# Designing a nanobody against Psychrilyobacter RaiA

The starting design is a 122-residue nanobody that meets helices, strands and loops on the ribosome-associated translation inhibitor RaiA from Psychrilyobacter. Every structure here is computed, and whether a change helps or hurts binding is a prediction that no measurement has confirmed.

Target sequence: MRTIIRGRHLEVTEGIRNYAEKRFGKLETYFNNIDETEVVLKYEDKKVYGVEVIVNTKGNKYIAKTKGGELYAEIDRAKEKIKGVLTKEKKKIIDGKREEKIENE

Starting nanobody: QVQLVESGGGLVQAGASLRLSCAASGSISNGAFSMFGWYRQAPGKQRELVAAIVTATGDTNYADSVKGRFTISRDRAKNMVYLQMNSLKPEDTAVYYCNFQAVIGRRAEQSWGQGTQVTVSS

Structure prediction before any mutation:
Amino acid sequence: MRTIIRGRHLEVTEGIRNYAEKRFGKLETYFNNIDETEVVLKYEDKKVYGVEVIVNTKGNKYIAKTKGGELYAEIDRAKEKIKGVLTKEKKKIIDGKREEKIENE
Amino acid sequence: QVQLVESGGGLVQAGASLRLSCAASGSISNGAFSMFGWYRQAPGKQRELVAAIVTATGDTNYADSVKGRFTISRDRAKNMVYLQMNSLKPEDTAVYYCNFQAVIGRRAEQSWGQGTQVTVSS
Repeated sequence: MRTIIRGRHLEVTEGIRNYAEKRFGKLETYFNNIDETEVVLKYEDKKVYGVEVIVNTKGNKYIAKTKGGELYAEIDRAKEKIKGVLTKEKKKIIDGKREEKIENE
Repeated sequence: QVQLVESGGGLVQAGASLRLSCAASGSISNGAFSMFGWYRQAPGKQRELVAAIVTATGDTNYADSVKGRFTISRDRAKNMVYLQMNSLKPEDTAVYYCNFQAVIGRRAEQSWGQGTQVTVSS
């Protein structure tokens, strides 16, 4: 799995990048077969920050978006939101096949 | 502007402990995201993050190579940031830098200390 942190109209330092990578580098715990996770950190204007998370798997793409006044809070909220999306999708796959198990890591 | 001065470096044998200190002074702005951090740079290598602490929440982050051995902490009253380094290894040898950064608008303001040498002999 590859995690890519990008800035859009926002300077992203190594410290900010590492903060985001720690949050999103563990998504494999919740969902198998992730090829890439892309996280875009944005400055929207007037002290509003946005976070967009795009998780690519071999068959699907999952997206979560947040925005607000505190970048660290929006990173954390986006992680929880994408975690919820992936967890729900994992349950659908398990219910549909019964032979595939949830991998807890 | 934030000014940072490190101290506490030195030469020690593997397995020893050191505590690095960083005195912060000047105008500290929290912005939308701010943190203090310790970075290190070994000869011929790129500077890497060792540990960081988010000013608003106290959340910490560590490089995998130092987890369980190093602890970052902050004394808000004294404007001090510490790095407690236990079980030191020769690969921890580097110049250690204190860093402060804050996101203000679209920019990240950063301040760096001058660095303190840590040398770990086998």

Residues are numbered sequentially along each chain, not by an antibody scheme. The binder's CDR1 lies against the target's Gly15, Ile16, Tyr19, Tyr49, Leu71 and Tyr72. CDR2 meets the target's Tyr19, Lys22, Arg23 and Tyr72, while CDR3 runs along the target loop from His9 to Thr13 and reaches Ile16, Tyr43 and Tyr49. Each variant is made from, and compared with, the best design so far, called the template. Substitutions are always in the binder.

## The Ile16 and Tyr72 patch

The binder's Phe33, in CDR1, packs against the target's Ile16, Tyr19, Leu71 and Tyr72. What does F33Y do?

The modelled interaction gets far weaker, and no reliable pose emerges. Tyrosine adds only a hydroxyl, which may be hard to accommodate in this largely nonpolar patch. Phe33 stays.

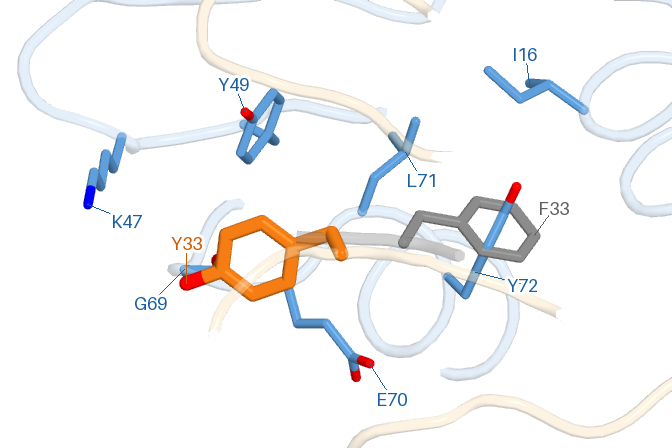
F33Y near the target's Ile16, Leu71 and Tyr72, with the old side chain in gray, the new one in orange and target residues in blue. Dashes in these pictures mark polar contacts in a single prediction; a bond that most other predictions lack is treated as absent in the text.

Besides Phe33 in that patch, the binder has Asp59 salt-bridged to the target's Arg23, near Asp76, and Val103 against the target's Ile16 and Tyr49. How does F33V/D59Y/V103R fare?

It weakens the modelled interaction and is dropped. Val33 leaves the target's Ile16 and Tyr19 for Tyr49 and Glu70, and Tyr59 loses the salt bridge. Arg103 hydrogen-bonds to the target's Glu11 backbone but gives up Ile16. Any of these losses could contribute.

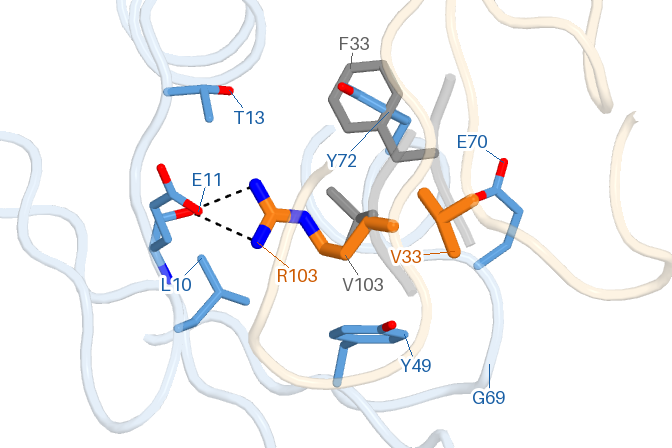
F33V and V103R with the target's Leu10, Glu11, Tyr49, Glu70 and Tyr72.

What happens when F33W/N61W enlarges both Phe33 and the binder's Asn61, which rests on the target's Lys22?

The modelled interaction is about the same, so the template stands. Trp33 keeps the target's Ile16, Leu71 and Tyr72 and trades Tyr19 for Gly15, while Trp61 lies on the target's Asn18. The patch seems able to take a larger ring, though the two effects could be cancelling.

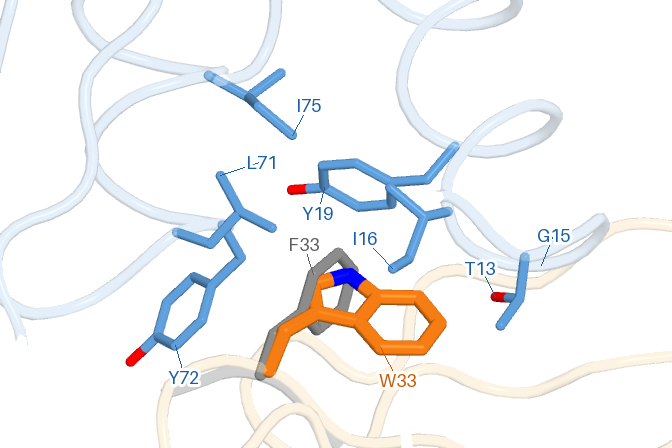
F33W among the target's Gly15, Ile16, Tyr19, Leu71 and Tyr72.

F33L puts an aliphatic side chain where the ring meets the target's Ile16, Tyr19, Leu71 and Tyr72. What follows?

The modelled interaction is much weaker, with no dependable pose, and the variant is discarded. Hydrophobicity alone appears insufficient here; a broad, flat ring probably fills the space better.

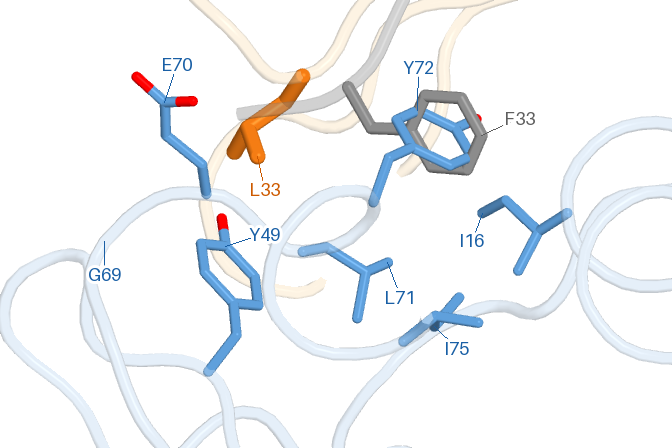
F33L beside the target's Ile16, Leu71 and Tyr72.

## The Leu10 and Tyr49 side

The binder's Asn30 has no steady contact, Gln101 hydrogen-bonds to the target's Thr13, and Val103 touches the target's Ile16 and Tyr49. What is the effect of N30D/Q101E/V103L?

The modelled interaction gets stronger, and this variant becomes the template. Leu103 keeps valine's contacts and also reaches the target's Leu10 and Leu71. Glu101 retains the bond to Thr13 and packs against it, while Asp30 stays clear of the target. Fuller hydrophobic packing is a plausible reason, but no substitution is isolated.

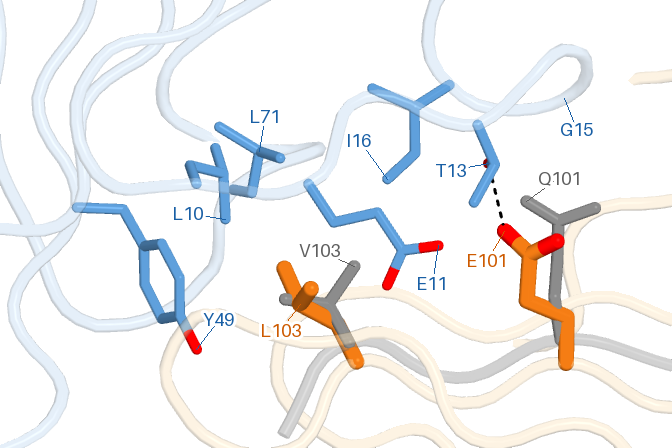
V103L and Q101E with the target's Leu10, Thr13, Ile16, Tyr49 and Leu71.

Ala32, in CDR1, sits against the target's Tyr49 and makes backbone hydrogen bonds with Leu71 and Tyr72. How does A32K compare?

The modelled interaction weakens. Lys32 only grazes the target's Lys47 and Tyr72, and the backbone bonds are gone. A long, charged side chain probably keeps the loop from lying close, so alanine is retained.

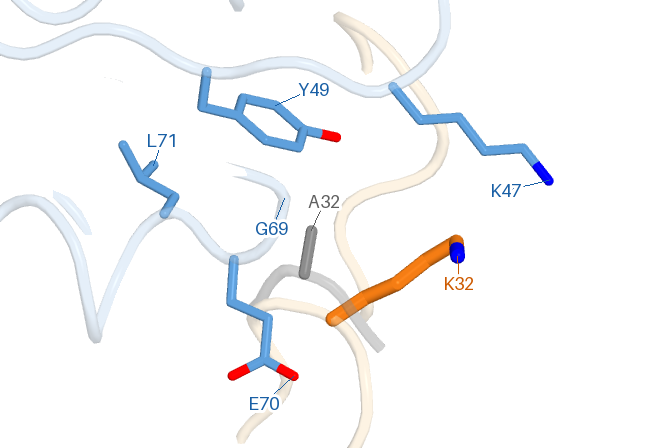
A32K near the target's Lys47, Tyr49 and Leu71.

Arg106, in CDR3, pairs its backbone with that of the target's Glu11 and leans on Tyr43. What comes of reversing its charge with R106D?

The modelled interaction hardly changes, and the template keeps arginine. Asp106 makes the same contacts, suggesting that the main chain matters more here than the charge.

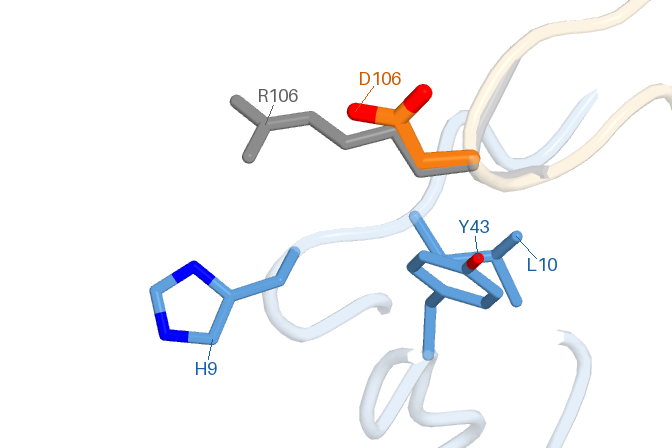
R106D next to the target's His9, Leu10 and Tyr43.

The binder's Leu103 touches the target's Leu10, Ile16, Tyr49 and Leu71. Where does L103A lead?

It leads to a far weaker modelled interaction, without a trustworthy pose. Alanine presumably leaves a gap among these hydrophobic side chains. Leucine stays, and this lone substitution marks the position as important.

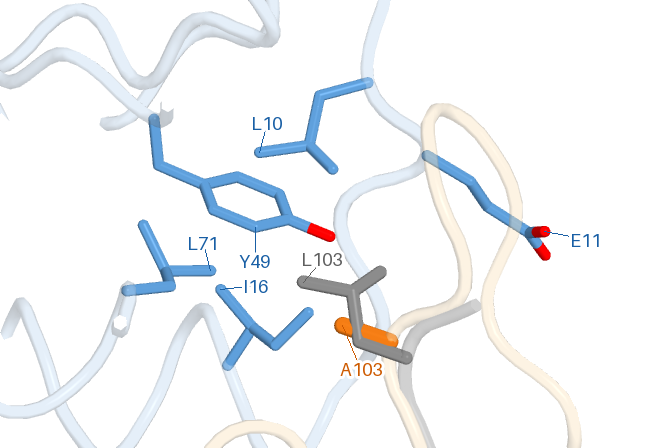
L103A with the target's Leu10, Ile16, Tyr49 and Leu71.

## Around Thr13, Gly15 and Glu70

The binder's Met35 lies on the target's Gly15, Glu101 bonds to the target's Thr13, and Arg106 meets the target's Glu11 and Tyr43. What does M35P/E101M/R106E bring?

The modelled interaction weakens sharply, no credible pose is found, and the variant is set aside. Proline may distort the backbone, and methionine cannot replace glutamate's hydrogen bond. R106E seems a less likely cause, since aspartate is tolerated there, but the effects are not separated.

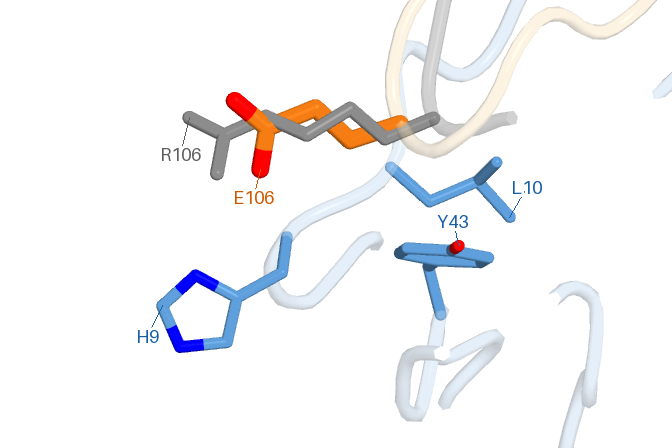
R106E near the target's His9, Leu10 and Tyr43.

Ala56, in CDR2, rests on the target's Tyr72. How does the complex respond to A56D?

A weaker modelled interaction results, so Ala56 remains. Asp56 loses the contact with Tyr72 and sits close to the target's Glu70, where the like charges probably repel.

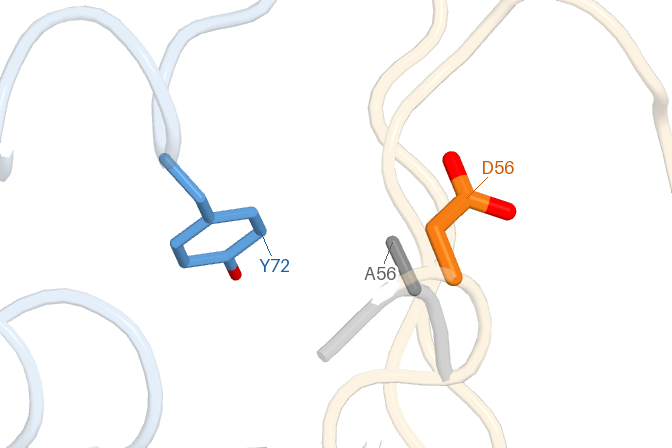
A56D beside the target's Tyr72.

The binder's Gly31 brushes the target's Glu70 and Tyr72, Arg107 brushes the target's Glu11, and Glu101 bonds to the target's Thr13. What happens with G31A/E101R/R107S?

The modelled interaction gets much weaker, and none of these is kept. The pose shifts, and Leu103 loses the target's Leu71. Arg101 touches Thr13 without a hydrogen bond, Ala31 has no steady contact, and Ser107 stays marginal. Arginine's bulk or the loss of glycine's flexibility could be responsible.

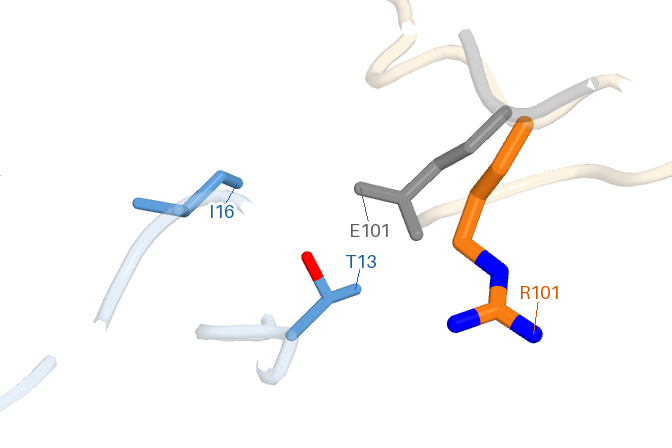
E101R with the target's Thr13 and Ile16.

## Tyr19 and its neighbors

In this template Phe33 contacts the target's Ile16, Tyr19 and Tyr72, and Val54, in CDR2, also lies on Tyr19. How does F33I/V54Q turn out?

The modelled interaction is weaker, and the template holds. Gln54 hydrogen-bonds to the target's Tyr19, but the pose moves and Ala32 loses its backbone bond to Leu71. Like valine, Ile33 leaves the target's Ile16 and Tyr19 for Tyr49 and Glu70, hinting that these branched side chains cannot hold the ring's place.

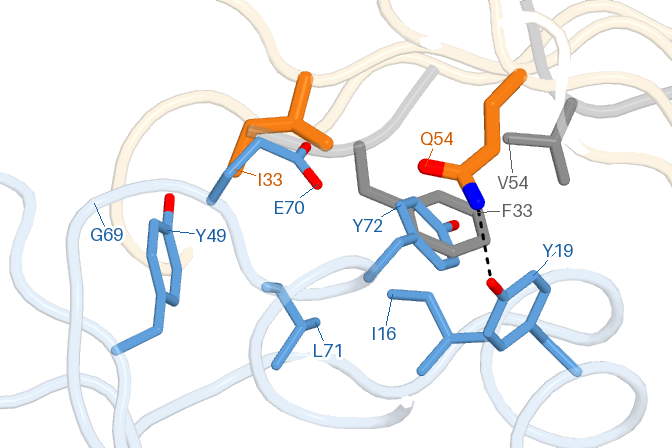
F33I and V54Q with the target's Ile16, Tyr19, Tyr49, Glu70 and Tyr72.

F33L/N61H/A108Y changes Phe33 along with Asn61, now on the target's Asn18, and Ala108, whose backbone bonds to the target's Glu11. What is the result?

The modelled interaction is far weaker, no convincing pose forms, and the variant is dropped. F33L does this alone, so little can be learned about its companions.

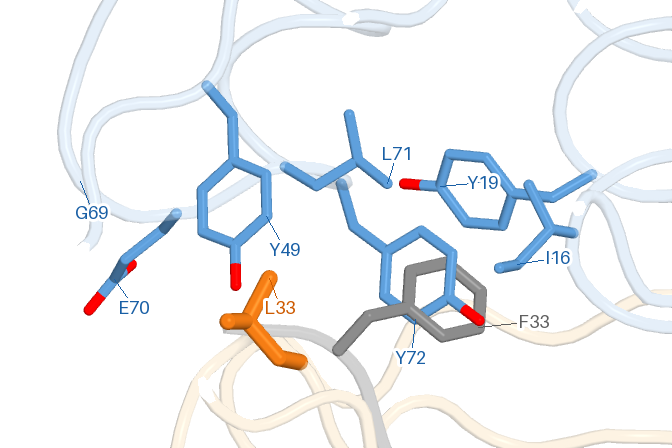
F33L among the target's Ile16, Tyr19, Leu71 and Tyr72.

Gly105, in CDR3, makes a backbone hydrogen bond to the target's Tyr49. What if it changes together with the Phe33 ring, in F33Y/G105A?

The modelled interaction becomes much weaker, leaving the template in place. Ala105 keeps the bond and touches the target's Tyr43. Tyr33 abandons the target's Ile16, Tyr19 and Tyr72 and hydrogen-bonds to the Gly69 backbone, which fits the idea that its hydroxyl needs a polar partner outside the patch.

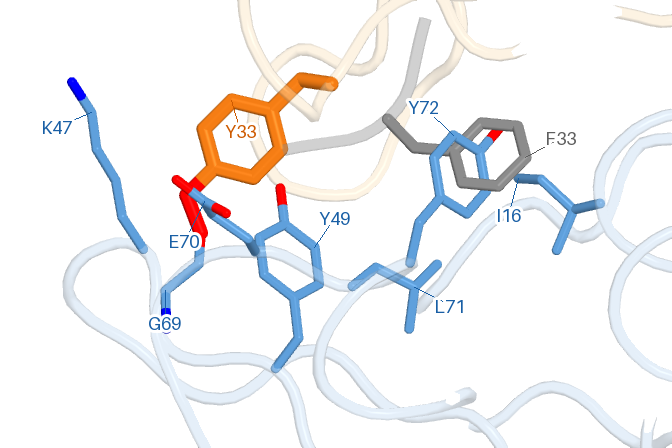
F33Y near the target's Ile16, Tyr49, Gly69 and Glu70.

The binder's Met35 covers the target's Gly15, Thr60 bonds through its backbone to the target's Lys22, and Leu103 spans the target's Leu10, Ile16, Tyr49 and Leu71. What does M35F/T60I/L103I do?

It greatly weakens the modelled interaction and is not adopted. Phe35 still covers Gly15, but Ile60 loses the bond to Lys22, and Ile103 reaches only Ile16 and Tyr49, as valine did. Branching close to the backbone may suit position 103 less well, although the blame cannot be assigned.

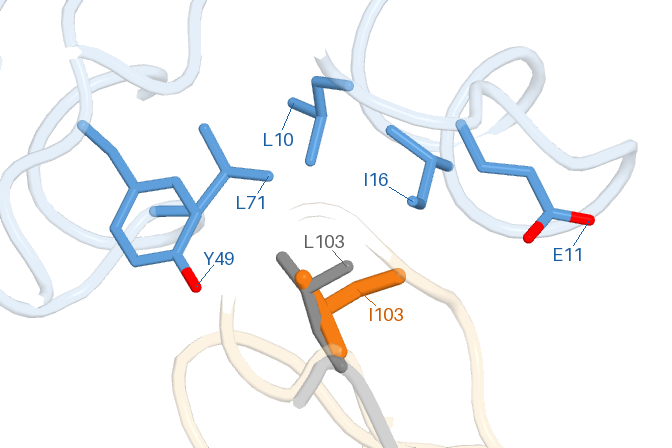
L103I with the target's Leu10, Ile16, Tyr49 and Leu71.

## The Glu11 loop and the helix beside it

Ala108, in CDR3, hydrogen-bonds through its backbone to the target's Glu11. What does A108S do?

The modelled interaction gets stronger, and Ser108 joins the template. It makes the same backbone bond, so the contacts do not explain the gain.

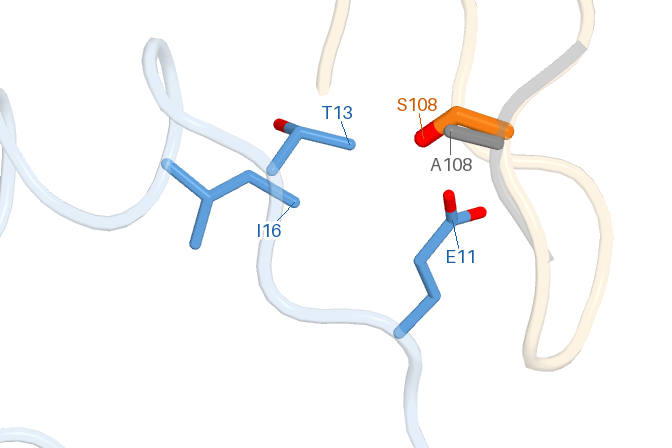
A108S near the target's Glu11, Thr13 and Ile16.

The binder's Val54 and Asp59 both touch the target's Tyr19, and Asp59 now forms salt bridges with the target's Lys22 and Arg23. How does V54K/D59G fare?

The modelled interaction is far weaker, and both original residues stay. Lys54 gains a salt bridge to the target's Asp76 and a hydrogen bond to Tyr19, but Gly59 makes no steady contact. The pose shifts, and Phe33 loses Tyr19. The new bonds apparently cannot offset the lost charge pairing and packing.

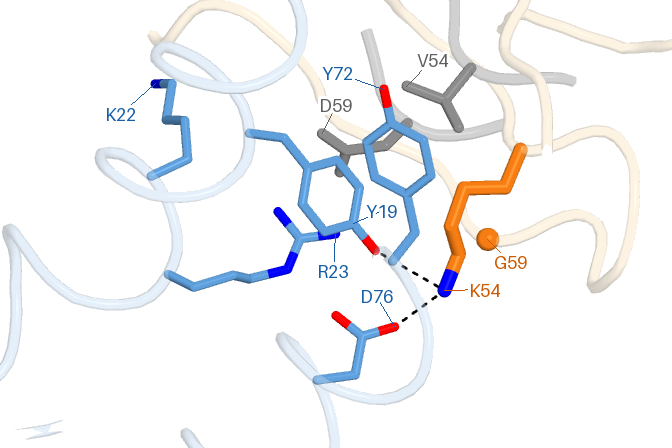
V54K and D59G with the target's Tyr19, Lys22, Arg23, Tyr72 and Asp76.

Met35 in the binder lies on the target's Gly15, and Glu101 packs against and bonds to the target's Thr13. What follows from M35Q/E101Q?

This variant strengthens the modelled interaction and becomes the template. Gln35 only skims Gly15 and Gln101 only skims Thr13, so the contacts offer no explanation, and neither substitution can be credited alone. The side-chain bond to Thr13 appears dispensable.

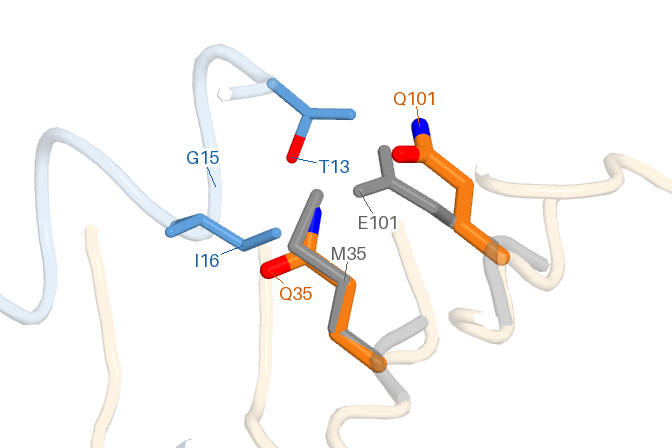
E101Q and M35Q with the target's Thr13, Gly15 and Ile16.

The binder's Ser108 holds the backbone bond to the target's Glu11. What does S108A do in this template?

The modelled interaction gets much weaker, so serine stays. Ala108 keeps the bond, again leaving the difference unexplained by contacts. Serine is favored in both directions, perhaps because its hydroxyl steadies CDR3.

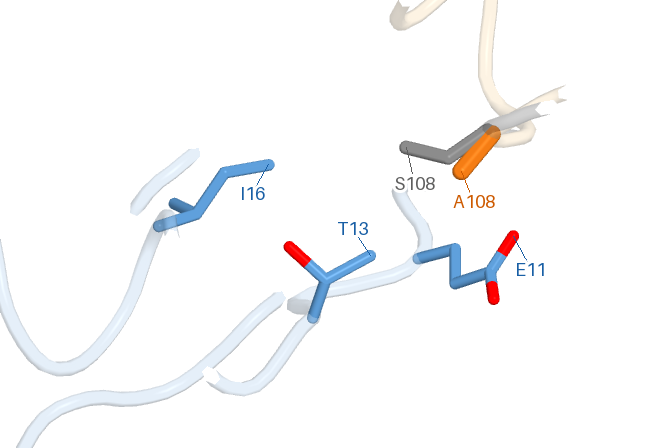
S108A beside the target's Glu11, Thr13 and Ile16.

## What RaiA wants from a binder

The best design carries N30D/M35Q/V103L/A108S, with position 101 back to glutamine. Its modelled interaction is far stronger than that of the starting design, and its interface is predicted with confidence.

Final nanobody: QVQLVESGGGLVQAGASLRLSCAASGSISDGAFSQFGWYRQAPGKQRELVAAIVTATGDTNYADSVKGRFTISRDRAKNMVYLQMNSLKPEDTAVYYCNFQALIGRRSEQSWGQGTQVTVSS

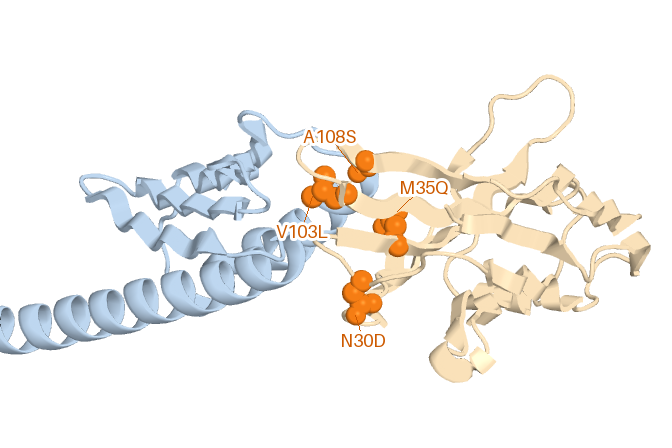
The final complex, with the target in pale blue, the binder in pale orange and side chains that differ from the start as orange spheres.

The predictions favor a hydrophobic center built on two binder positions. Position 33 suits phenylalanine against the target's Ile16, Tyr19 and Tyr72, with tryptophan a possible alternative. Position 103 suits leucine, which reaches the target's Leu10, Tyr49 and Leu71.

Around that center, they favor alanine at binder positions 32 and 56, close to the target's Tyr49 and Tyr72. The best design also keeps Val54 on the target's Tyr19 and Asp59 paired with the target's Lys22 and Arg23, although neither is tested alone. CDR3 holds the target's Glu11 and Tyr49 through backbone hydrogen bonds, with serine preferred at 108 and either charge tolerated at 106. Glutamines at 35 and 101 are favored as a pair.

The predictions argue against tyrosine or aliphatic side chains at binder position 33, alanine at 103, lysine at 32 and an acid at 56 near the target's Glu70. They also give no support to trading the central packing for new polar bonds.